Interviewer: The target is a CBS domain-containing protein from Pseudomonadota, possibly just one domain of it.

Target sequence: MPNRMIRDVIDGRPLVTGTPDMAVRAACRLMAEHRIGAVLVVDRKQRPAGIFTERDALNKVLAAGLDPDRTQLGEVMVADVHTISVDKPLSFALYLMSEGGFRHVPVVNGDGRPVGMVSARDALGQDILEVEREMRRQEEIEGSIGY

Starting minibinder: DVEIEKAVKLLIRYVAYLKRRIKIVENMLKEAKERGESEEIIKELEEEIKYLKSKLFHDYHLAKVLEAYDEPPPY

Predicted structure:
Amino acid sequence: MPNRMIRDVIDGRPLVTGTPDMAVRAACRLMAEHRIGAVLVVDRKQRPAGIFTERDALNKVLAAGLDPDRTQLGEVMVADVHTISVDKPLSFALYLMSEGGFRHVPVVNGDGRPVGMVSARDALGQDILEVEREMRRQEEIEGSIGY
Amino acid sequence: DVEIEKAVKLLIRYVAYLKRRIKIVENMLKEAKERGESEEIIKELEEEIKYLKSKLFHDYHLAKVLEAYDEPPPY
């Protein structure tokens, strides 16, 4: 479904956030508990301040020899993040990810407050199955033509 | 990741198919206009082109994001 709306993609998901002073271990527990790859970091005004990902935990904390109980998200998060409106289609989020080279996009409402997050994984299931189905149909049509 | 690599290969093939299909339908639309086909037929072809282009935009960018999956992203 190429025009799935972001509001429908994130519907029913809890909004999982952290703060800049949250310990890395706590953020990792949130990611594990909710089976998500990133935690949105919000400031005191409830605005997106940054993103902390599984890859950041691996590269910036564990591989760097930092203590996840003593390292705060504000120290290791990616701070200058691009957001997307909940009223945009998922395809536009994919466009932003491809152009910017990132894998997660925080979703905001009209007030700029976070309401969710989208990732490329949101397209892997249903959209890939639809592509597989369509490609099989085209192969069957070509085979039935008999050439 | 094997599943990501498989998805990327599938999407690349599908993007190529979509590009070819768009050209075919665009030619059909051009010919339909030259023949003076009904407004309903013209609109149907225009909607198909719009649909295919929307699908191309979506799947092309999905492929690009997944191709970069093992690169260290900014976030």
């Amino acid at each position: 479904m190429p025009n799935r709306m972001i509001r429908d993609v994130i519907d029913g998901r809890p909004l999982v956030t952290g703060t800049p002073d949250m310990a890395v271990r706590a953020a990792c527990r949130l990611m594990a508990e909710h089976r998500i790859g990133a935690v949105l970091v919000v400031d005191r005004k409830q605005r997106p301040a940054g993103i902390f990902t599984e890859r950041d935990a691996l590269n910036k904390v564990l591989a760097a020899g930092l203590d996840p109980d003593r390292t705060q998200l504000g120290e290791v998060m990616v701070a200058d993040v691009h957001t997307i409106s909940v009223d945009k289609p998922l395809s536009f989020a994919l466009y932003l990810m491809s152009e910017g080279g990132f894998r997660h996009v925080p979703v905001v409402n009209g007030d700029g407050r976070p309401v969710g997050m989208v990732s490329a994984r949101d397209a892997l299931g249903q959209d890939i199955l639809e592509v597989e189905r369509e490609m099989r149909r085209q192969e069957e049509i070509e085979g039935s033509i008999g050439y | 990741d094997v599943e990501i690599e498989k998805a990327v290969k599938l999407l690349i093939r599908y993007v190529a198919y979509l590009k070819r299909r768009i050209k075919i339908v665009e030619n059909m639309l051009k010919e339909a206009k030259e023949r003076g086909e009904s407004e309903e037929i013209i609109k149907e072809l225009e909607e198909e082109i719009k649909y295919l282009k929307s699908k191309l935009f979506h799947d092309y960018h999905l492929a690009k994001v997944l191709e970069a999956y093992d690169e260290p992203p900014p976030y």

Designer: Every structure and every statement about binding here comes from computation, not from experiment.

Interviewer: What happens with D to N at position 59 and A to L at position 63 of the binder?

Designer: Predicted affinity is higher, so this mutant becomes the parent. Position 59 only grazes the target's V131 either way, and position 63 has no lasting contact. Elsewhere, the binder's Y14 and K55 gain polar links to the target's E134, while binder H58 trades target P2 for a hydrogen bond to S91. Removing a negative charge near an acidic target helix may help, but neither mutation is tested alone.

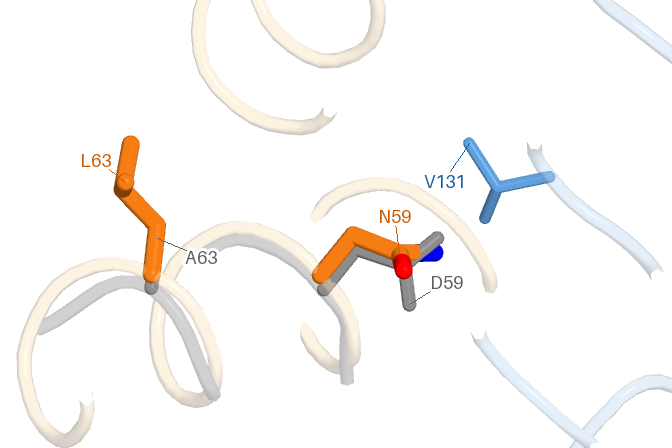
D to N at position 59 and A to L at position 63, with target V131; old side chains are gray, new ones orange and target residues blue. Only one of the repeated predictions is pictured each time, with dashes for its possible hydrogen bonds; the text counts only contacts that most of the models share.

Interviewer: How about Y to R at position 14 with L to F at position 62?

Designer: That mutant underperforms in silico. On the binder's first helix, R14 still lies against the target's V131, E134 and M135, with a salt bridge to E134 replacing the hydrogen bond. On the second helix, F62 adds target L124 and I128 to L94 and A123. These extra contacts don't explain the decline.

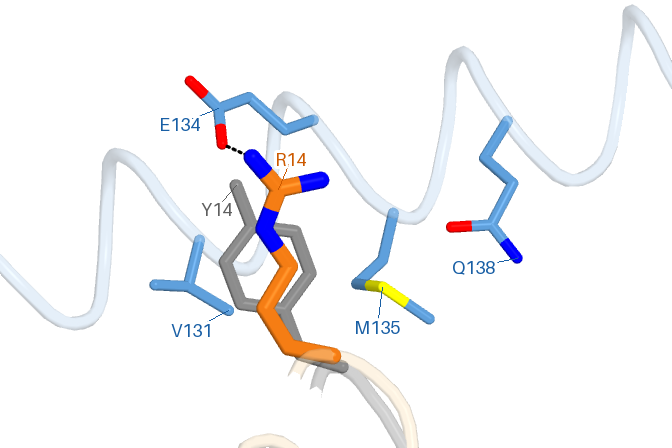
Y to R at position 14, with target V131, E134, M135 and Q138.

Interviewer: And A to S at position 7, plus Y to T at position 75?

Designer: Predicted affinity is about the same, and the parent stays. S7 meets the target's I128 as alanine does. The terminal tyrosine nestles among target I51, V78, V81 and F102 and hydrogen-bonds to the backbones of H82 and R103. Threonine loses all of that, so the tail may contribute less than its contacts suggest.

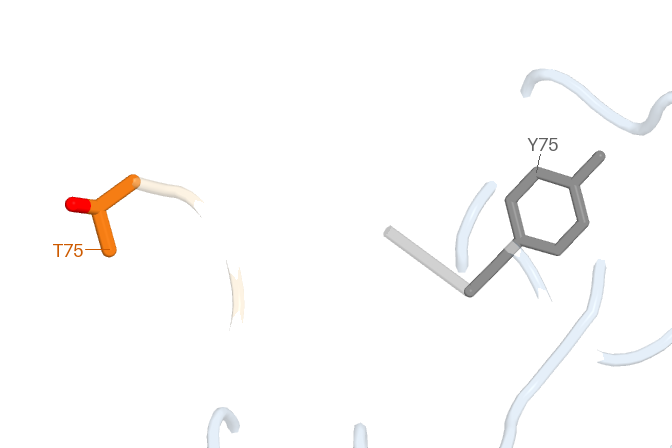
Y to T at position 75, with the old binder laid onto the new pose and no target residue close enough to draw.

Interviewer: What does R to H at position 13 do?

Designer: By the model, it leaves the binder about as likely to bind, and it isn't kept. Arginine rests on the target's M135 and forms a salt bridge with E139, whereas the shorter histidine just brushes M135. That bridge appears dispensable.

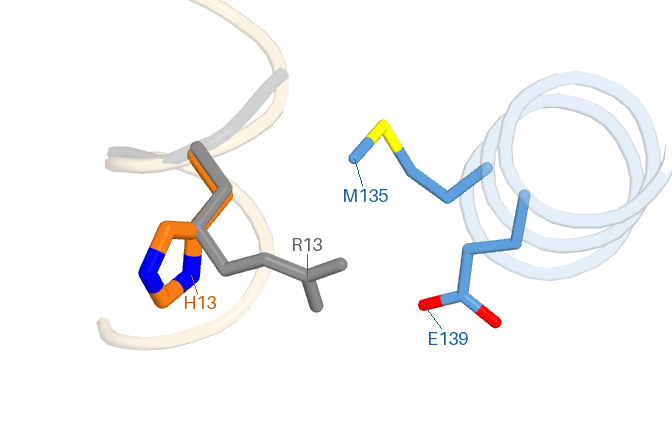
R to H at position 13, with target M135 and E139.

Interviewer: What about E to R at position 71, in the tail?

Designer: It ties with the parent in silico and is set aside. E71 hydrogen-bonds through its backbone to the target's R103, while R71 makes no stable contact. Neither that bond nor the charge seems decisive.

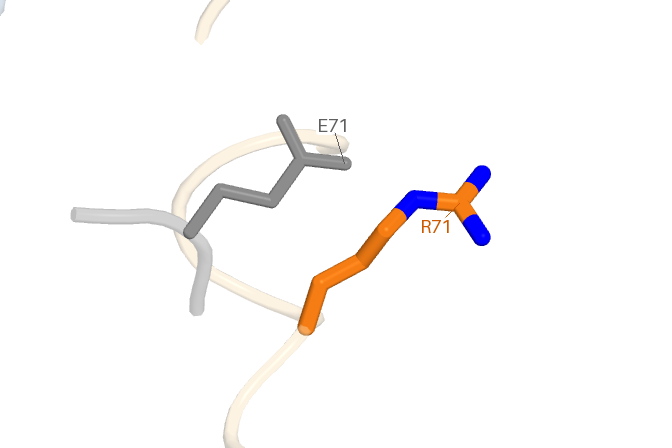
E to R at position 71, with the old binder laid onto the new pose and no target residue near enough to show.

Interviewer: Take S to W at position 54 and L to R at position 66.

Designer: Predicted affinity is far lower. The bulky tryptophan gives up serine's hydrogen bond to the target's N3 and leans on S91 instead. Arginine abandons leucine's hydrophobic contact with target L124. A charge plausibly suits that nonpolar spot poorly, though either mutation could be responsible.

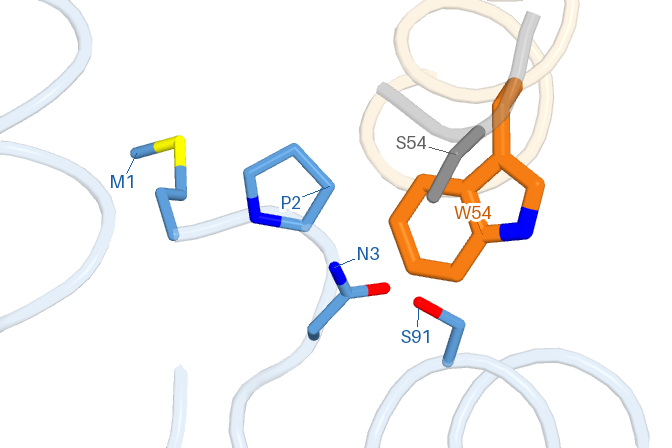
S to W at position 54, with target M1, P2, N3 and S91.

Interviewer: How does H to R at position 61 fare alongside L to F at position 62?

Designer: The mutant is much less likely to bind, by the model. H61 sits against the target's L94 and Y95 and hydrogen-bonds to S98. Arginine keeps Y95 and reaches E99 for a salt bridge, but lets go of L94 and S98. F62 again spreads onto L124 and I128, and the binder's F57 comes off target S91 and Y95. The new bridge apparently cannot make up for the disturbed fit.

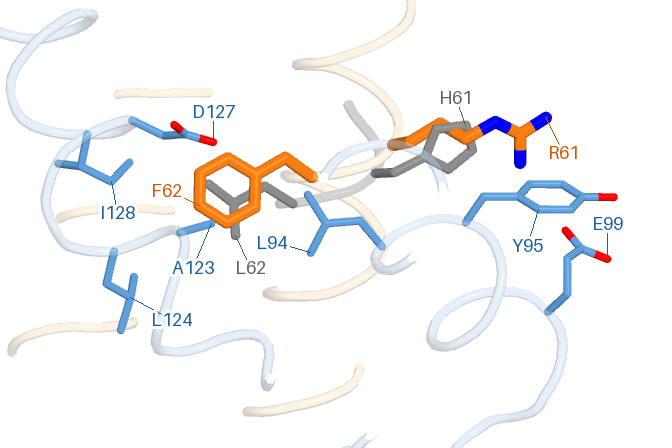
H to R at position 61 and L to F at position 62, with target L94, Y95, E99, A123, L124, D127 and I128.

Interviewer: Suppose we combine R to V at position 13, H to Y at position 58 and V to L at position 65?

Designer: The combination underperforms badly in silico. V13 loses the bridge to target E139. Y58 keeps histidine's hydrogen bond to D127, drops the one to S91, and extends to P2 and L90. L65 meets M97, S98 and A120 just as valine does. Since losing the bridge was tolerated earlier, crowding at 58 or 65 is a reasonable guess.

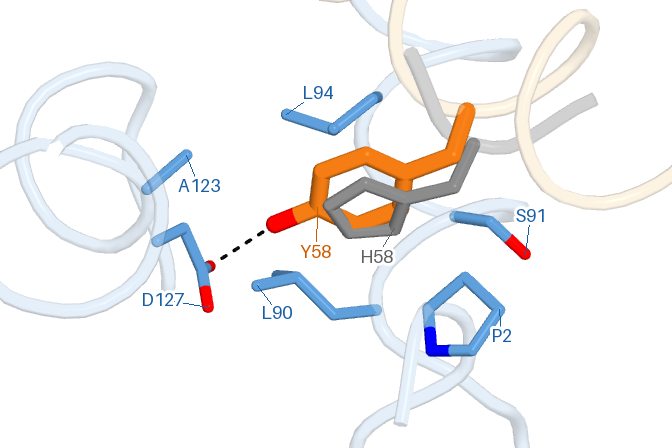
H to Y at position 58, with target P2, L90, S91, L94, A123 and D127.

Interviewer: And S to H at position 54, H to Q at position 58 and Y to W at position 69?

Designer: Predicted affinity hardly moves, so the parent stands. H54 loses the hydrogen bond to the target's N3. Q58 still bonds to D127 and touches S91, but no longer bonds to S91 or meets L94. W69 holds R103 as tyrosine does and also covers A120 and R121. Gains and losses may cancel.

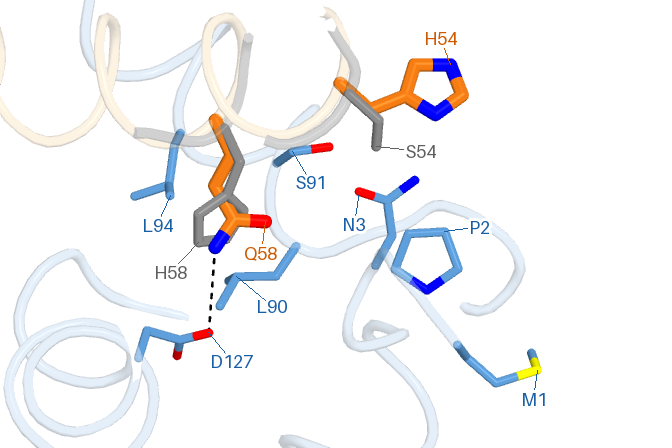
H to Q at position 58 and S to H at position 54, with target N3, S91, L94 and D127 among the residues drawn.

Interviewer: What comes of Y to Q at position 14 alone?

Designer: Predicted affinity is lower. Glutamine preserves the hydrogen bond to the target's E134 and the contacts with V131 and M135, but no longer lies against E134. Binder H58 also loses its bond to target S91. With the arginine result, this suggests that the broad aromatic ring matters more than a polar link.

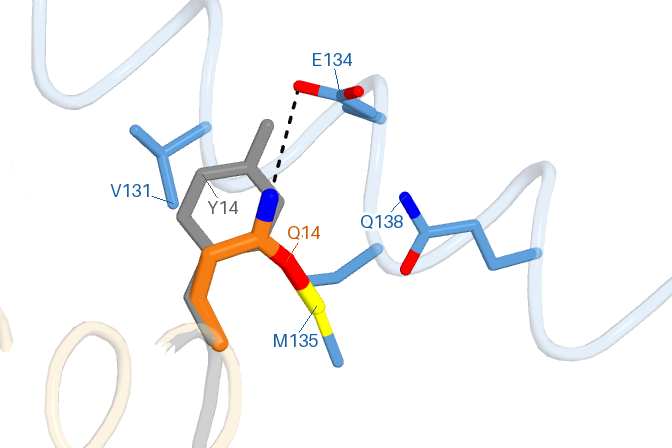
Y to Q at position 14, with target V131, E134, M135 and Q138.

Interviewer: How about H to D at position 61 with Y to L at position 75?

Designer: By the model, binding is far less likely. D61 keeps the target's L94 and the bond to S98 but loses Y95, and binder F57 again leaves S91 and Y95. L75 loses all of tyrosine's contacts. Because threonine was tolerated there, suspicion falls on aspartate, which puts a negative charge by hydrophobic L94 and near acidic E99.

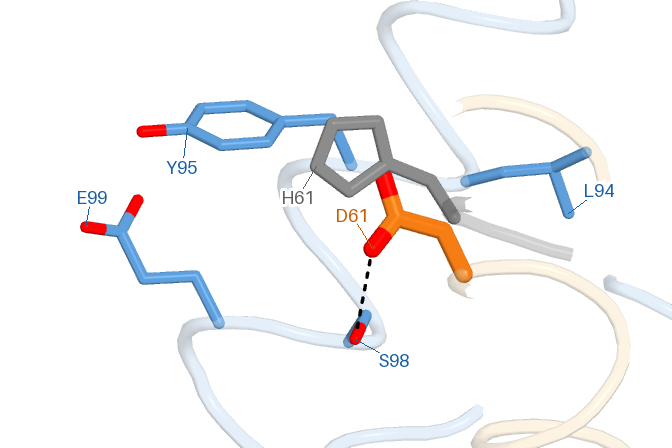
H to D at position 61, with target L94, Y95, S98 and E99.

Interviewer: What about P to D at position 72?

Designer: This mutant outperforms the parent in silico and replaces it. Proline scarcely reaches the target's R55, whereas aspartate forms a salt bridge with it. The binder's Y75 also gains contact and hydrogen bonds with target H104. Complementary charge probably helps seat the tail.

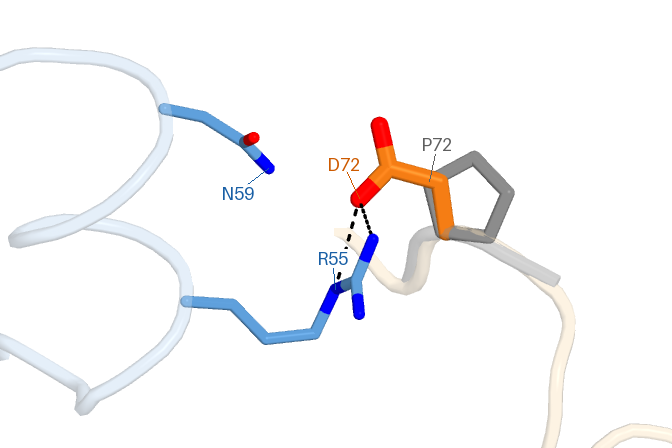
P to D at position 72, with target R55 and N59.

Interviewer: On that parent, what do S to H at position 54 and Y to W at position 69 give?

Designer: Essentially unchanged predicted affinity, so neither is adopted here. H54 hydrogen-bonds to the target's N3, which serine only skims in this parent. W69 keeps the backbone bond to R103 and lies over A120 and R121, but gives up tyrosine's packing with R103 and hydrogen bond to R121. It looks like an even trade.

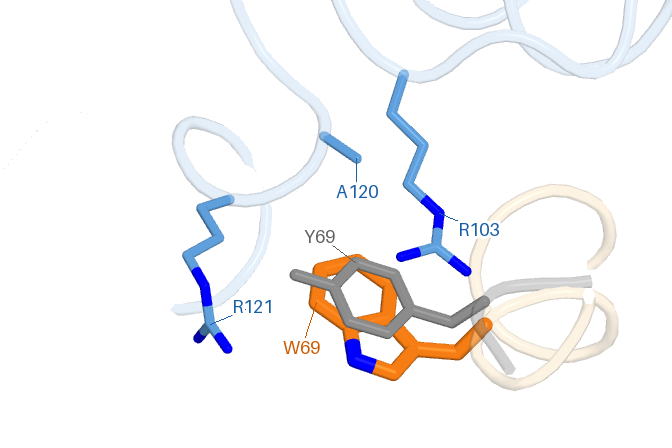
Y to W at position 69, with target R103, A120 and R121.

Interviewer: And D to E at position 70 with P to K at position 74?

Designer: The mutant performs on a par with the parent in silico and isn't retained. Either acid at 70 sits at the fringe of the target's R103. K74 exchanges proline's contact with F102 for contacts and hydrogen bonds with G100 and G101, to no evident net benefit.

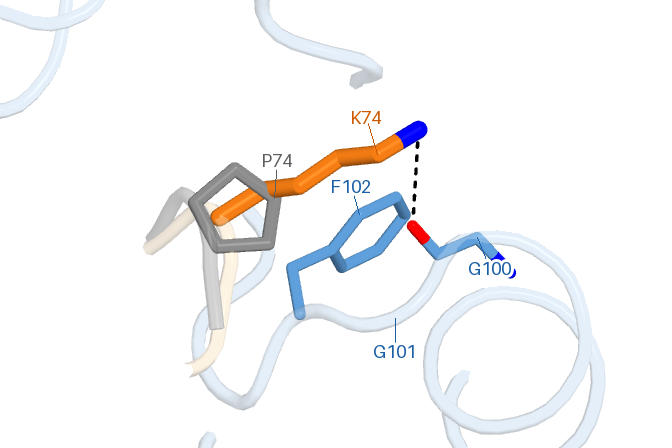
P to K at position 74, with target G100, G101 and F102.

Interviewer: Consider Y to L at position 14 and V to T at position 65.

Designer: That pair is less likely to bind, by the model. L14 keeps the target's V131 and M135 but shifts from E134 to E132, and binder L10 slips off V131 and M135. T65 hydrogen-bonds to the backbone of target S98 but loses valine's fit against M97, S98 and A120. Losing the ring or making 65 polar could each be costly.

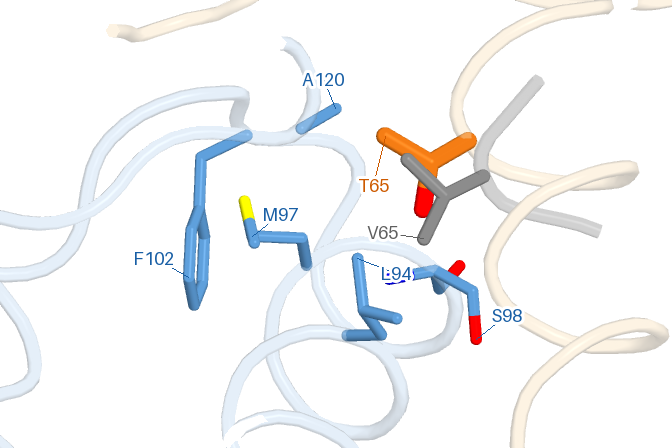
V to T at position 65, with target L94, M97, S98, F102 and A120.

Interviewer: What of F to Y at position 57 and L to M at position 62?

Designer: Predicted affinity comes out lower. Y57 meets the target's S91 and Y95 like phenylalanine, with no new hydrogen bond for its hydroxyl. M62 keeps A123 but leaves L94 for D127 and I128, and binder A68 loses its backbone bond to target R103. Leucine may simply fit best, though 62 is never changed alone.

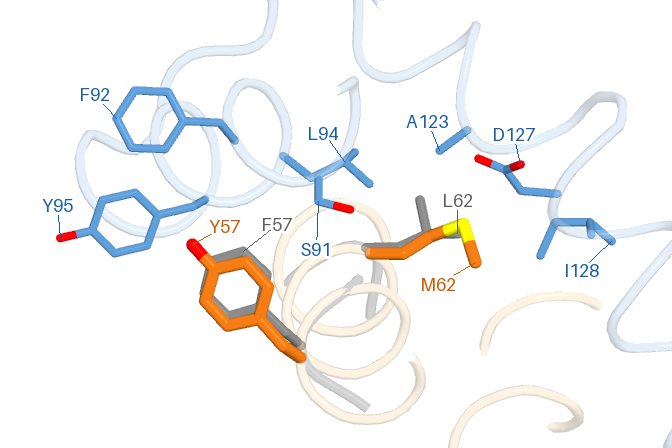
F to Y at position 57 and L to M at position 62, with target S91, L94, Y95, A123, D127 and I128 among those shown.

Interviewer: How do E to Q at position 3, H to Q at position 58 and Y to W at position 69 do together?

Designer: They outperform the parent in silico, and all are carried forward. Position 3 stays off the target. Q58 touches target N3, S91 and L94, without histidine's L90 contact or bonds to S91 and D127. W69 spans R103, A120 and R121, shedding the bond to R121. Binder Y51, S54 and K55 gain hydrogen bonds to the target's M1 or N3, which may help. Earlier mutants with Q58 or W69 were neutral, so no one mutation earns the credit.

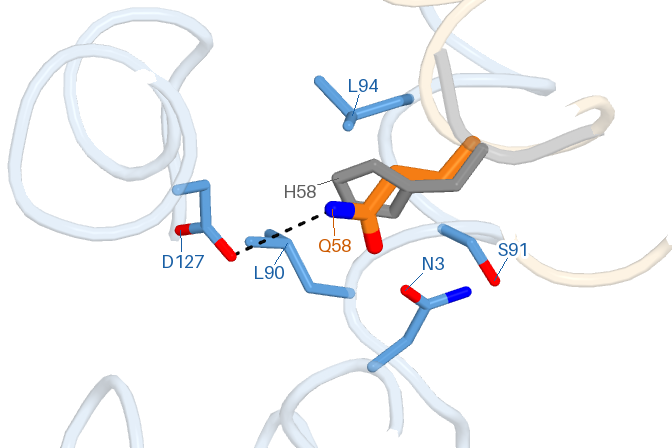
H to Q at position 58, with target N3, L90, S91, L94 and D127.

Interviewer: And V to I at position 65 with P to A at position 74?

Designer: Predicted affinity is higher, and both are kept. Isoleucine retains the target's M97 and S98 and adds L94, plausibly filling more space while keeping valine's branched shape. A74 leaves F102 and makes a backbone hydrogen bond with G101; unlike proline, it has an amide hydrogen to offer. Their contributions can't be separated.

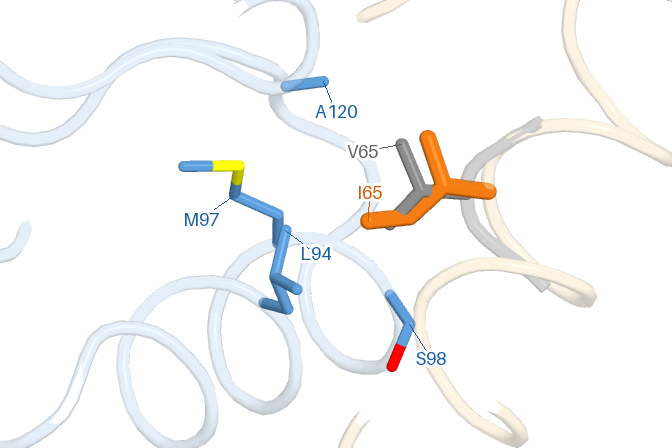
V to I at position 65, with target L94, M97, S98 and A120.

Interviewer: Which design is best overall?

Designer: That last mutant, which is far more likely to bind than the start, by the model, and has a confidently predicted interface. It carries Q3, Q58, N59, L63, I65, W69, D72 and A74.

Final sequence: DVQIEKAVKLLIRYVAYLKRRIKIVENMLKEAKERGESEEIIKELEEEIKYLKSKLFQNYHLLKILEAWDEDPAY

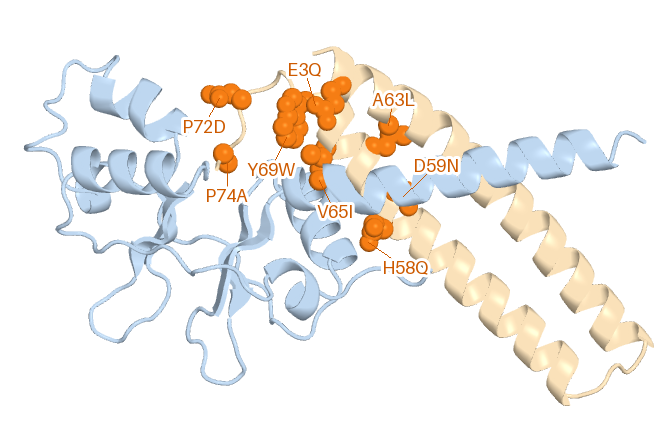
The final complex, with the target pale blue, the binder pale orange and side chains that differ from the start as orange spheres.

Interviewer: So what does this target want from a binder?

Designer: The predictions favor a closely fitted, largely nonpolar second helix: F57, H61, L62, I65 and L66 against the target's L94, Y95, M97, A123 and L124, with H61 bonding to S98. On the first helix, they favor aromatic Y14 over target V131 and M135. In the tail, they favor an acid at 72 facing target R55, and accept tryptophan at 69 and alanine at 74, while 71 and 75 seem forgiving.

They disfavor replacing Y14 and, judging from combined mutations, charges at 61 or 66, tryptophan at 54, tyrosine at 58, threonine or leucine at 65, and phenylalanine or methionine at 62. Extra contacts alone are no guarantee of higher predicted affinity.